The target is a Toprim domain-containing protein from Candidatus Verstraetearchaeota, and the sequence used here may be only one domain of it. Toprim domains are best known from topoisomerases and primases.

Target sequence: MKSYRYYLEMVNEIRSIIEEMNYNLSMVIVEGRNDEKVLRDFGLKIPVYRFRETGLPNFIFIEEITKKFKGKHITILLDFDEKGIEMANYLSRELESKGVKIDYHFRNTLGKLMIKEGIRHIEEISAIKRKAEI

The binder is a nanobody, which grips its target mainly through three loops, CDR1, CDR2 and CDR3.

Starting binder: QVQLVESGGGLVQAGGSLRLSCAASGRITDSYVMGWFRQAPGKERDIVAAIIYSGSLKYYADSVKGRFTISRDNAKNTVYLQMNSLKPEDTAVYYCNALNFDKGVSLEDASWGQGTQVTVSS

Predicted complex (target, then binder):
Amino acid sequence: MKSYRYYLEMVNEIRSIIEEMNYNLSMVIVEGRNDEKVLRDFGLKIPVYRFRETGLPNFIFIEEITKKFKGKHITILLDFDEKGIEMANYLSRELESKGVKIDYHFRNTLGKLMIKEGIRHIEEISAIKRKAEI
Amino acid sequence: QVQLVESGGGLVQAGGSLRLSCAASGRITDSYVMGWFRQAPGKERDIVAAIIYSGSLKYYADSVKGRFTISRDNAKNTVYLQMNSLKPEDTAVYYCNALNFDKGVSLEDASWGQGTQVTVSS
Repeated sequence: MKSYRYYLEMVNEIRSIIEEMNYNLSMVIVEGRNDEKVLRDFGLKIPVYRFRETGLPNFIFIEEITKKFKGKHITILLDFDEKGIEMANYLSRELESKGVKIDYHFRNTLGKLMIKEGIRHIEEISAIKRKAEI
Repeated sequence: QVQLVESGGGLVQAGGSLRLSCAASGRITDSYVMGWFRQAPGKERDIVAAIIYSGSLKYYADSVKGRFTISRDNAKNTVYLQMNSLKPEDTAVYYCNALNFDKGVSLEDASWGQGTQVTVSS
């Protein structure tokens, strides 16, 4: 059984990653409202765009993001299931081709922590925080 | 807040044409994407077409490509759907939609019109 100290250290690591994102990025793409809520709870302060909540086809979302963020650094924190990974790769390629600078470091770093905990959805990160609360 | 009023629906024979209009009131900024959706009886509301503020990028559902044309007149705050070569399966209530694609927040509450009935007789 993993200890309270283990989960507290993981919460602190996630908060540190989020703080670095606040300093280095202009925006984060997430899947939906619950993902944004979790990231905000861990200290995210930069703009968030919720990919699944528009009802629009992907290429219109890409055009609107490009209009606002061309030349700026953003990251994509969609879920780490098969569909989320495929979509993150697709959005990354399309946005990069239009001059948006995609950061992969923060997604990869957070993904490693999530794999270690056996979770694949961004909103599930909240469970780590609850396990650290003894 | 944006209010939307659709018009131009009606009864038409298969192969015919209709032109729908959607007049928007309130402040329309360049962050607004406008669209048409339709809902047949007992079915979910499906996207038909969408257009960005500049008009340079348009989307059409596969079922209407080549038959329907979306356009907008920003001076009149109006979006149009020209529907040609109509088929009985196009029968539905057509809804205009406005989504504010503002930075930092995607609006969950798109503005919707009340809808206009399109009926295509065989």

Residues are numbered straight along each chain, not by an antibody scheme. The site on the target combines a strand (Val48 to Arg50), the loop after it (Glu53 to Pro57), a helical stretch (Phe59 to Lys68), and Arg33 and Glu36 from another helix. It is greasy around Leu56, Phe59, Ile60 and Phe61, and charged around the edges.

At the start, the binder's Val33, Leu57, Tyr59, Leu99 and Phe101 cover the greasy part, while its Glu108 pairs with the target's Arg33. Everything here, structures and outcomes alike, is computed from a model's view of the interface; nothing is measured. Each mutant is made from the current lead and replaces it only if predicted to bind better.

### Asp30, Asp102 and Leu107

How should the mutant with serine in place of Asp30, leucine in place of Asp102 and tyrosine in place of Leu107 be ranked against the current lead in predicted binding? Far below it. In the lead, Asp30 in CDR1 makes a backbone hydrogen bond to the target's Lys67. In CDR3, Asp102 grazes Tyr49 and Lys68, and Leu107 touches Glu53. The mutant has no reliable modelled pose. Losing a negative charge near Lys68 may hurt, but the three changes can't be separated.

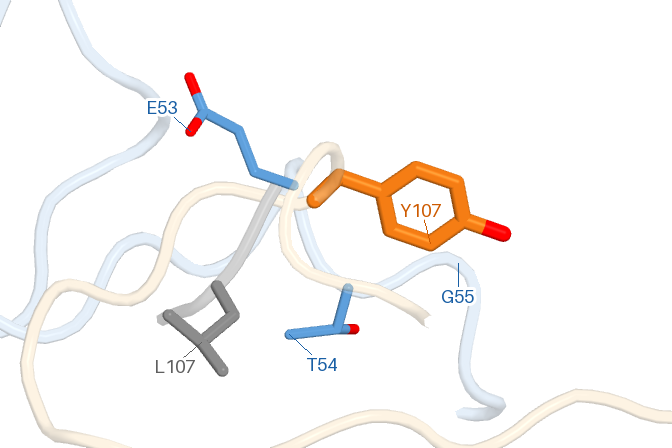
Tyrosine (orange) in place of Leu107 (gray), laid onto the earlier design's pose, with the target's Glu53, Thr54 and Gly55 in blue. Dashes in these pictures mark polar contacts in a single prediction; some don't hold up in repeat predictions, and the text doesn't count them.

### Ser31, Val33 and Leu99

For predicted binding, is the mutant with valine in place of Ser31, leucine in place of Val33 and valine in place of Leu99 an upgrade or a downgrade? A large downgrade. In the lead, Val33 in CDR1 sits against the target's Leu56, Ile60 and Glu64, and Leu99 in CDR3 covers Thr54 and Leu56. Ser31 has no steady contact. All three new side chains are greasy, so polarity is not the obvious problem; the changed sizes at 33 and 99 may fit less well. The model offers no trustworthy pose to check this.

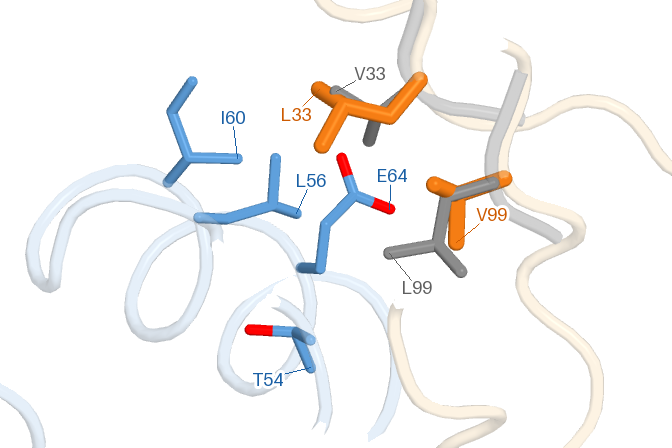
Leucine in place of Val33 and valine in place of Leu99, laid onto the earlier design's pose, with the target's Thr54, Leu56, Ile60 and Glu64.

### Lys58, Asp102 and Glu108

Suppose someone puts valine in place of Lys58, methionine in place of Asp102 and aspartate in place of Glu108. Would that be an upgrade for predicted binding? No, a plain downgrade. In the lead, Glu108 in CDR3 forms a salt bridge with the target's Arg33. Aspartate keeps the charge but is one carbon shorter, so it may reach Arg33 less well. Lys58 in CDR2 only brushes Phe59, and Asp102 only brushes Tyr49 and Lys68. With the mutant's pose uncertain, the blame stays shared.

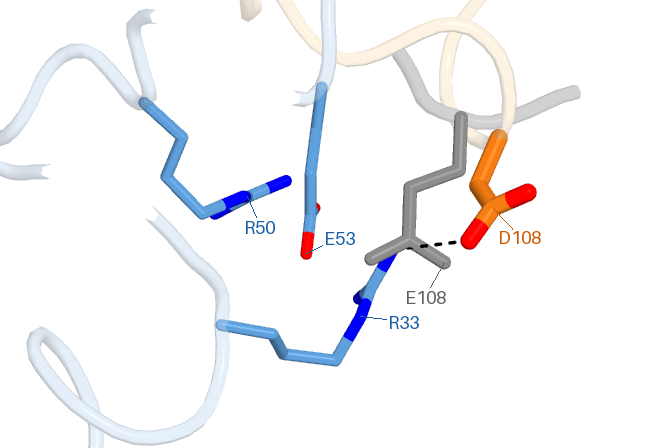
Aspartate in place of Glu108, with the target's Arg33, Arg50 and Glu53.

### Lys103 and Gly104

Is it true, as a colleague thinks, that the mutant with glutamate in place of Lys103 and leucine in place of Gly104 is predicted to bind more poorly than the current lead? No, it is predicted to bind better, and both changes carry forward. Lys103, in CDR3, lightly touches the target's Tyr49 and Lys68; Glu103 touches only Tyr49. Gly104 grazes Val48 and Tyr49, while Leu104 grazes Val48 and Arg50. These contacts are all slight. One likely help is removing a positive charge from beside the target's Lys68.

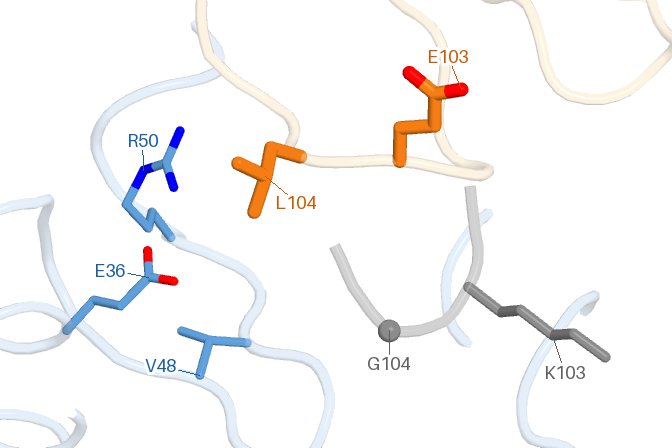
Leucine in place of Gly104 and glutamate in place of Lys103, with the old binder laid onto the new pose and the target's Glu36, Val48 and Arg50.

### Phe101, Glu103 and Ser106

Does putting tyrosine in place of Phe101, methionine in place of Glu103 and asparagine in place of Ser106 favour or disfavour predicted binding? It strongly disfavours it. In the lead, Phe101 in CDR3 lies against the target's Tyr49, Leu56, Phe61 and Glu64, and its backbone hydrogen-bonds to Tyr49. Ser106 hydrogen-bonds to Arg33 and Glu53, while Glu103 only grazes Tyr49. Tyrosine is still aromatic, but its added hydroxyl may sit badly among greasy neighbours. No dependable pose emerges to confirm that.

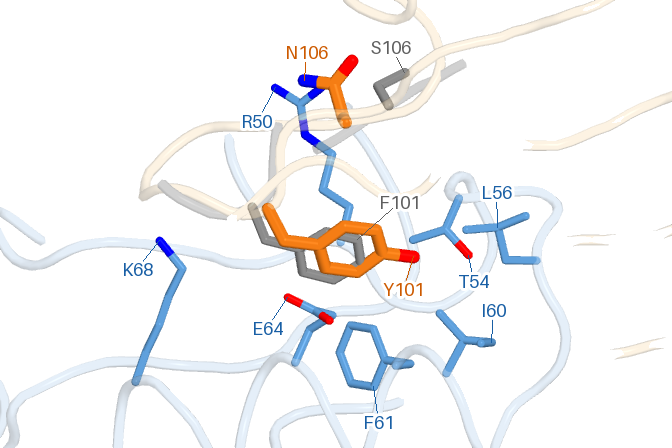
Tyrosine in place of Phe101 and asparagine in place of Ser106, with the target's Arg50, Thr54, Leu56, Ile60, Phe61, Glu64 and Lys68.

### Ser31, Tyr59 and Ser106

Relative to the current lead, is the mutant with asparagine in place of Ser31, leucine in place of Tyr59 and histidine in place of Ser106 predicted to be a tighter or a looser binder? Much looser. In the lead, Tyr59 in CDR2 stacks against the target's Pro57 and Phe59; leucine has no aromatic ring to offer them, which may be part of the loss. Ser106 hydrogen-bonds to Arg33 and Glu53, and Ser31 merely touches Glu64 and Lys67. The mutant's own contacts can't be read with confidence.

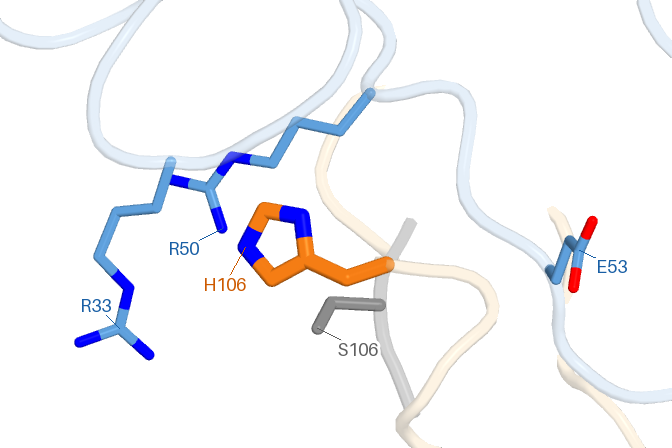
Histidine in place of Ser106, with the target's Arg33, Arg50 and Glu53.

### Phe101, Ser106 and Leu107

How should the mutant with serine in place of Phe101, arginine in place of Ser106 and phenylalanine in place of Leu107 be ranked against the current lead in predicted binding? Far below it. Serine is small and polar, so it can't fill the space that Phe101 occupies against the target's Tyr49, Leu56, Phe61 and Glu64. That is a plausible reason, though not an isolated one: Ser106 and its hydrogen bonds change too, as does Leu107, which packs against Thr54 and Gly55 and shares a backbone-to-backbone hydrogen bond with Glu53.

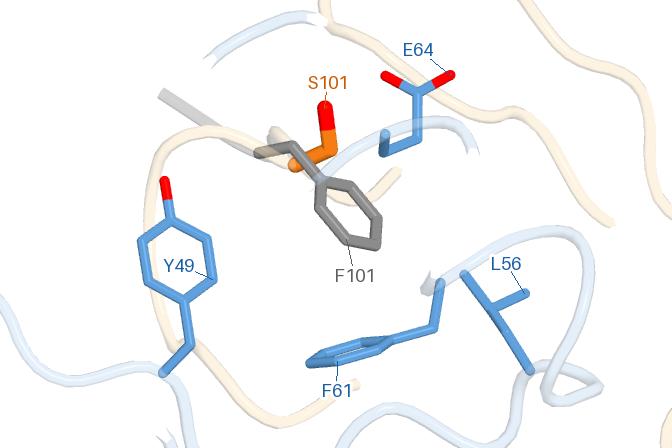
Serine in place of Phe101, laid onto the earlier design's pose, with the target's Tyr49, Leu56, Phe61 and Glu64.

### Val105 and Ser106

For predicted binding, is the mutant with proline in place of Val105 and threonine in place of Ser106 an upgrade or a downgrade? An upgrade, and both changes join the lead. The contacts don't explain it. Val105 packs against the target's Tyr49 and Thr54, but Pro105 keeps only Tyr49. Ser106 hydrogen-bonds to Arg33 and Glu53, whereas Thr106 packs on Glu53 instead. The unchanged Leu99 also loses Thr54. Proline's stiffer backbone may steady the loop, but that is only a guess.

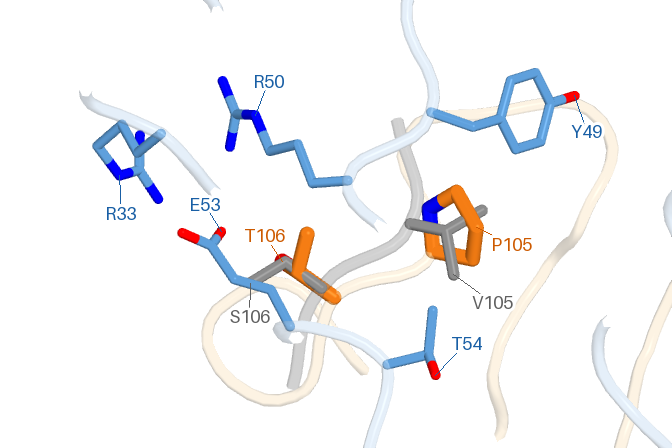
Threonine in place of Ser106 and proline in place of Val105, with the target's Arg33, Tyr49, Arg50, Glu53 and Thr54.

### Val33, Pro105 and Leu107

Suppose someone puts isoleucine in place of Val33, Pro105 and Leu107 together. Would that be an upgrade for predicted binding? No, a large downgrade. In the lead, Val33 nestles against the target's Leu56, Ile60 and Glu64, Pro105 against Tyr49, and Leu107 against Thr54 and Gly55. Isoleucine is as greasy as what it replaces, so shape and size are likelier culprits than polarity. Which position matters most stays open, as the modelled pose is unreliable.

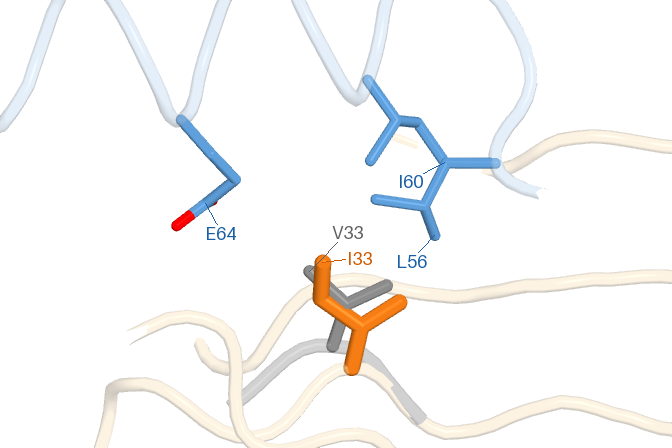
Isoleucine in place of Val33, with the target's Leu56, Ile60 and Glu64.

### Ser31 and Val33

Is it true, as a colleague thinks, that the mutant with lysine in place of Ser31 and glutamate in place of Val33 is predicted to bind more poorly than the current lead? Yes, far more poorly. Val33 faces the target's Leu56, Ile60 and Glu64. Glutamate brings a negative charge to a greasy patch that already has Glu64 beside it, so repulsion is a reasonable suspect. Ser31 only skims Glu64 in the lead, and the effect of lysine there can't be separated out.

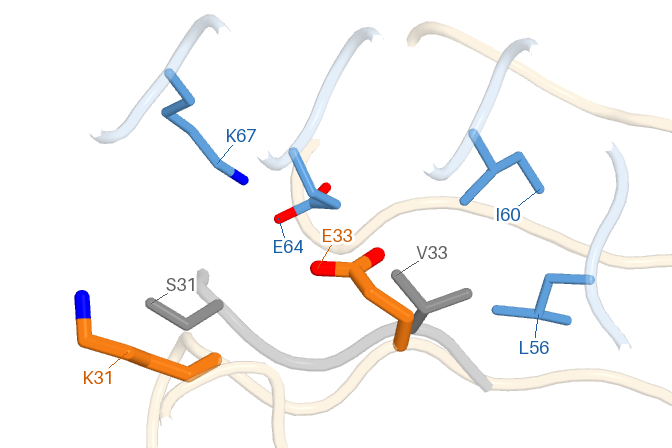
Glutamate in place of Val33 and lysine in place of Ser31, with the target's Leu56, Ile60, Glu64 and Lys67.

### Asp30, Tyr59 and Thr106

Does putting isoleucine in place of Asp30, tryptophan in place of Tyr59 and serine in place of Thr106 favour or disfavour predicted binding? It strongly disfavours it. Here the new contacts can be followed. Trp59 still covers the target's Pro57 and Phe59, as Tyr59 does. Ser106 hydrogen-bonds to Glu53, where Thr106 packs on it. At position 30, though, the backbone hydrogen bond to Lys67 shrinks to a slight touch, and the binder's Glu108 now lies near Glu53, where like charges may repel. These shifts hardly seem enough to account for so large a drop.

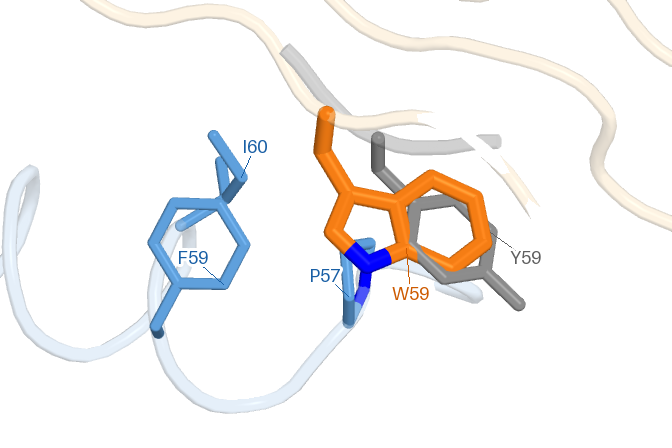
Tryptophan in place of Tyr59, with the target's Pro57, Phe59 and Ile60.

### Leu57 and Phe101

Relative to the current lead, is the mutant with methionine in place of Leu57 and leucine in place of Phe101 predicted to be a tighter or a looser binder? Much looser. Leu57, in CDR2, packs against the target's Phe59 and Glu63, while Phe101 meets Tyr49, Leu56, Phe61 and Glu64. Leucine stays greasy but gives up the aromatic ring, which may leave that space underfilled. The methionine may contribute as well, and there is no firm pose to decide between them.

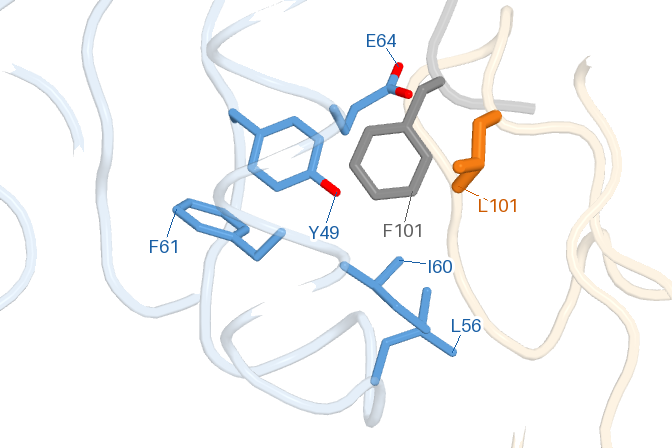
Leucine in place of Phe101, with the target's Tyr49, Leu56, Ile60, Phe61 and Glu64.

### Leu99 and Leu107

How should the mutant with phenylalanine in place of Leu99 and asparagine in place of Leu107 be ranked against the current lead in predicted binding? Far below it. Phe99 actually gains contact, covering the target's Thr54 as well as Leu56. Asn107, however, holds nothing steadily: the backbone hydrogen bond with Glu53 and the packing on Thr54 and Gly55 are gone, and Thr106 lets go of Glu53 too. Polar asparagine is probably a poor stand-in for greasy leucine, though Phe99 may share the blame.

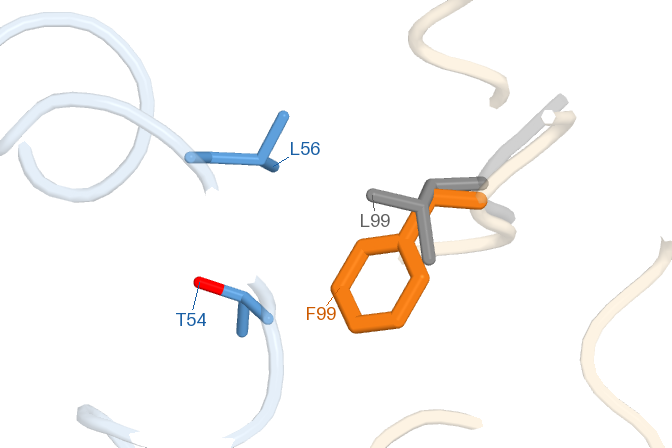
Phenylalanine in place of Leu99, with the target's Thr54 and Leu56.

### Tyr59 and Phe101

For predicted binding, is the mutant with phenylalanine in place of Tyr59 and leucine in place of Phe101 an upgrade or a downgrade? A large downgrade. Phe59 keeps the ring that Tyr59 lays against the target's Pro57 and Phe59, losing only a hydroxyl. Leu101 again gives up the ring facing Tyr49, Leu56, Phe61 and Glu64, and looks the likelier cause. Still, the two changes come together and their modelled placement is doubtful.

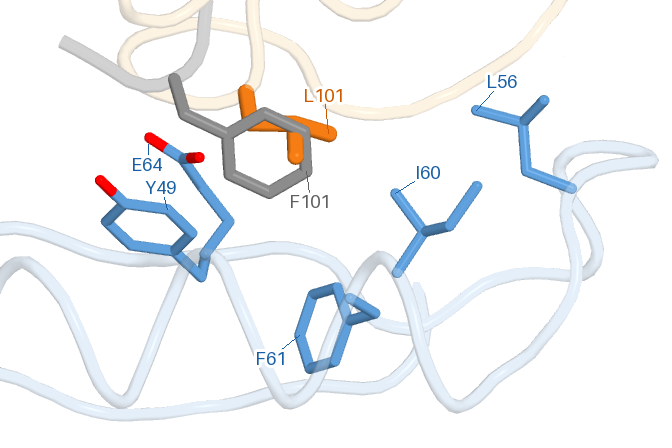
Leucine in place of Phe101, with the target's Tyr49, Leu56, Ile60, Phe61 and Glu64.

### Ile52, Phe101 and Leu107

Suppose someone puts threonine in place of Ile52, isoleucine in place of Phe101 and histidine in place of Leu107. Would that be an upgrade for predicted binding? No, a large downgrade. Ile52 in CDR2 packs on the target's Ile60, Phe101 on the Tyr49, Leu56, Phe61 and Glu64 cluster, and Leu107 on Thr54 and Gly55. All three changes cut into greasy contacts, which may explain the loss together, but the result can't say how much each one costs.

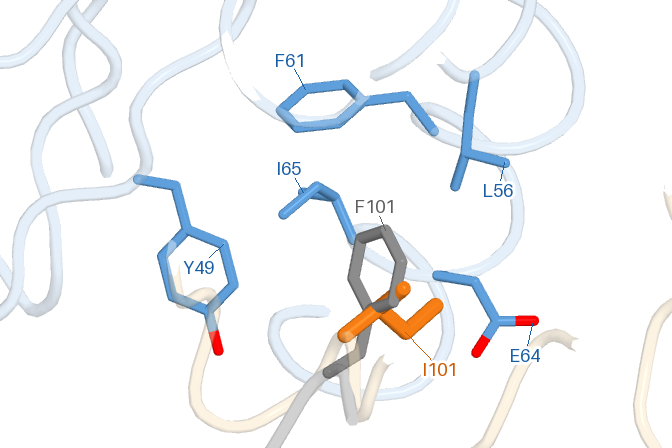
Isoleucine in place of Phe101, laid onto the earlier design's pose, with the target's Tyr49, Leu56, Phe61, Glu64 and Ile65.

### Lys58 and Phe101

Is it true, as a colleague thinks, that the mutant with aspartate in place of Lys58 and isoleucine in place of Phe101 is predicted to bind more poorly than the current lead? Yes, far more poorly. Lys58 barely meets the target's Phe59, so it has little contact to lose. Phe101 has much more at stake, and isoleucine lacks its flat aromatic ring. That makes position 101 the likelier source of the drop, though reversing the charge at 58 may matter too.

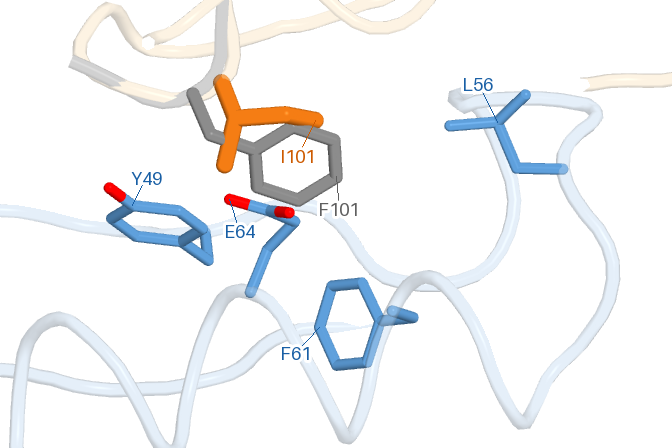
Isoleucine in place of Phe101, with the target's Tyr49, Leu56, Phe61 and Glu64.

### Leu99, Leu107 and Asp109

Does putting proline in place of Leu99, alanine in place of Leu107 and tyrosine in place of Asp109 favour or disfavour predicted binding? It strongly disfavours it. In the lead, Leu99 packs on the target's Leu56, Leu107 on Thr54 and Gly55, and Asp109 lightly touches Arg33. Alanine is much smaller than leucine and probably covers less of the loop. Tyrosine also removes a negative charge near Arg33. With three changes and no settled pose, neither idea can be singled out.

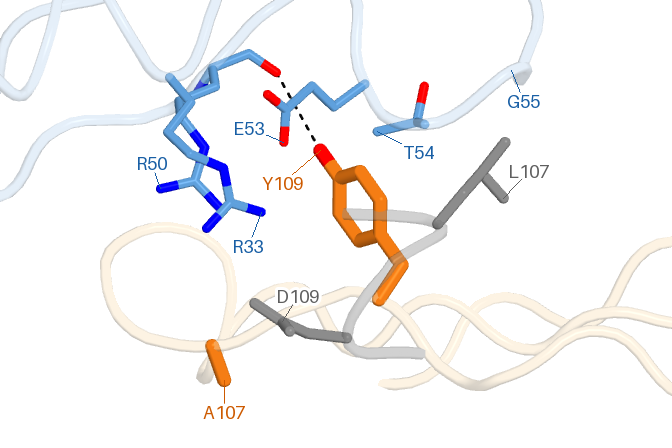
Tyrosine in place of Asp109 and alanine in place of Leu107, with the target's Arg33, Arg50, Glu53, Thr54 and Gly55.

### Ile52, Lys58 and Leu104

Relative to the current lead, is the mutant with threonine in place of both Ile52 and Lys58, and aspartate in place of Leu104, predicted to be a tighter or a looser binder? Tighter, and all three changes are kept. Leu104 only grazes the target's Val48 and Arg50. Asp104 packs on Val48, Tyr49 and Arg50, forms a salt bridge with Arg50, and its side chain hydrogen-bonds to that residue's backbone. The opposite charges probably help, despite Glu36 nearby. In CDR2, Thr52 has a lighter touch on Ile60 than Ile52 had, and Thr58 still only brushes Phe59.

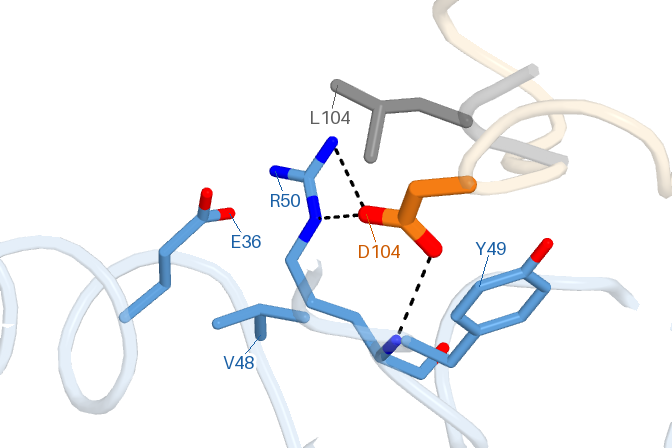
Aspartate in place of Leu104, with the target's Glu36, Val48, Tyr49 and Arg50.

### The final design

This last mutant is the overall best, predicted to bind far better than the starting binder, with moderate confidence in its modelled interface. It differs from the start by Thr52, Thr58, Glu103, Asp104, Pro105 and Thr106.

Final binder: QVQLVESGGGLVQAGGSLRLSCAASGRITDSYVMGWFRQAPGKERDIVAAITYSGSLTYYADSVKGRFTISRDNAKNTVYLQMNSLKPEDTAVYYCNALNFDEDPTLEDASWGQGTQVTVSS

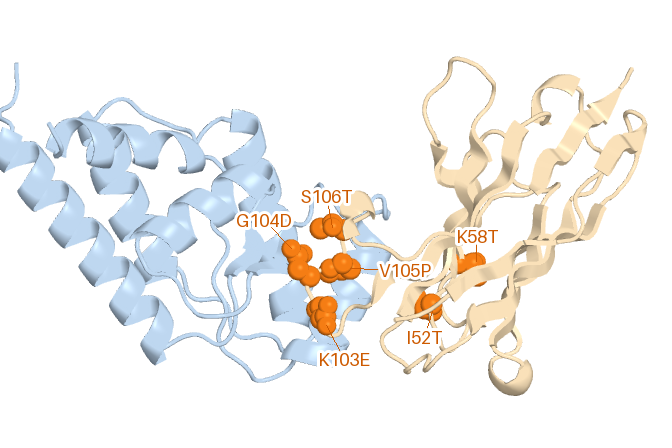
The whole final complex, with the target in pale blue, the binder in pale orange, and the side chains that differ from the start as orange spheres.

### What this target wants from a binder

The predictions favor a greasy core with a negatively charged rim. Phe101 is the centerpiece: tyrosine, serine, leucine and isoleucine all appear there only in mutants that fall far behind, so an aromatic ring without a hydroxyl looks best. Around it, the predictions favor keeping Val33, Leu57, Leu99 and Leu107, and Tyr59 against the target's Pro57 and Phe59. Every replacement tried at these positions sits in a much weaker mutant, but always alongside other changes, so none is condemned on its own.

At the rim, the target's Arg33, Arg50 and Lys68 call for acids. In the final model, Glu108 pairs with Arg33, Asp104 and Asp109 with Arg50, and Asp102 with Lys68. Asp104 arrives with a predicted gain; mutants that alter 102, 108 or 109 all lose, again in company. Asp30 is worth keeping too, though its hydrogen bond to Lys67 comes from the backbone.

Some positions bend. Threonine at 52 appears in one losing mutant and one winning one, so its partners matter. Position 58 accepts threonine, while valine and aspartate appear only in losing mutants. Pro105 and Thr106 arrive together with a gain that the contacts don't explain.

What to avoid, as far as the predictions go, is polar or undersized side chains in the greasy core, a negative charge beside the target's Glu64, and the loss of acids facing its arginines and lysine.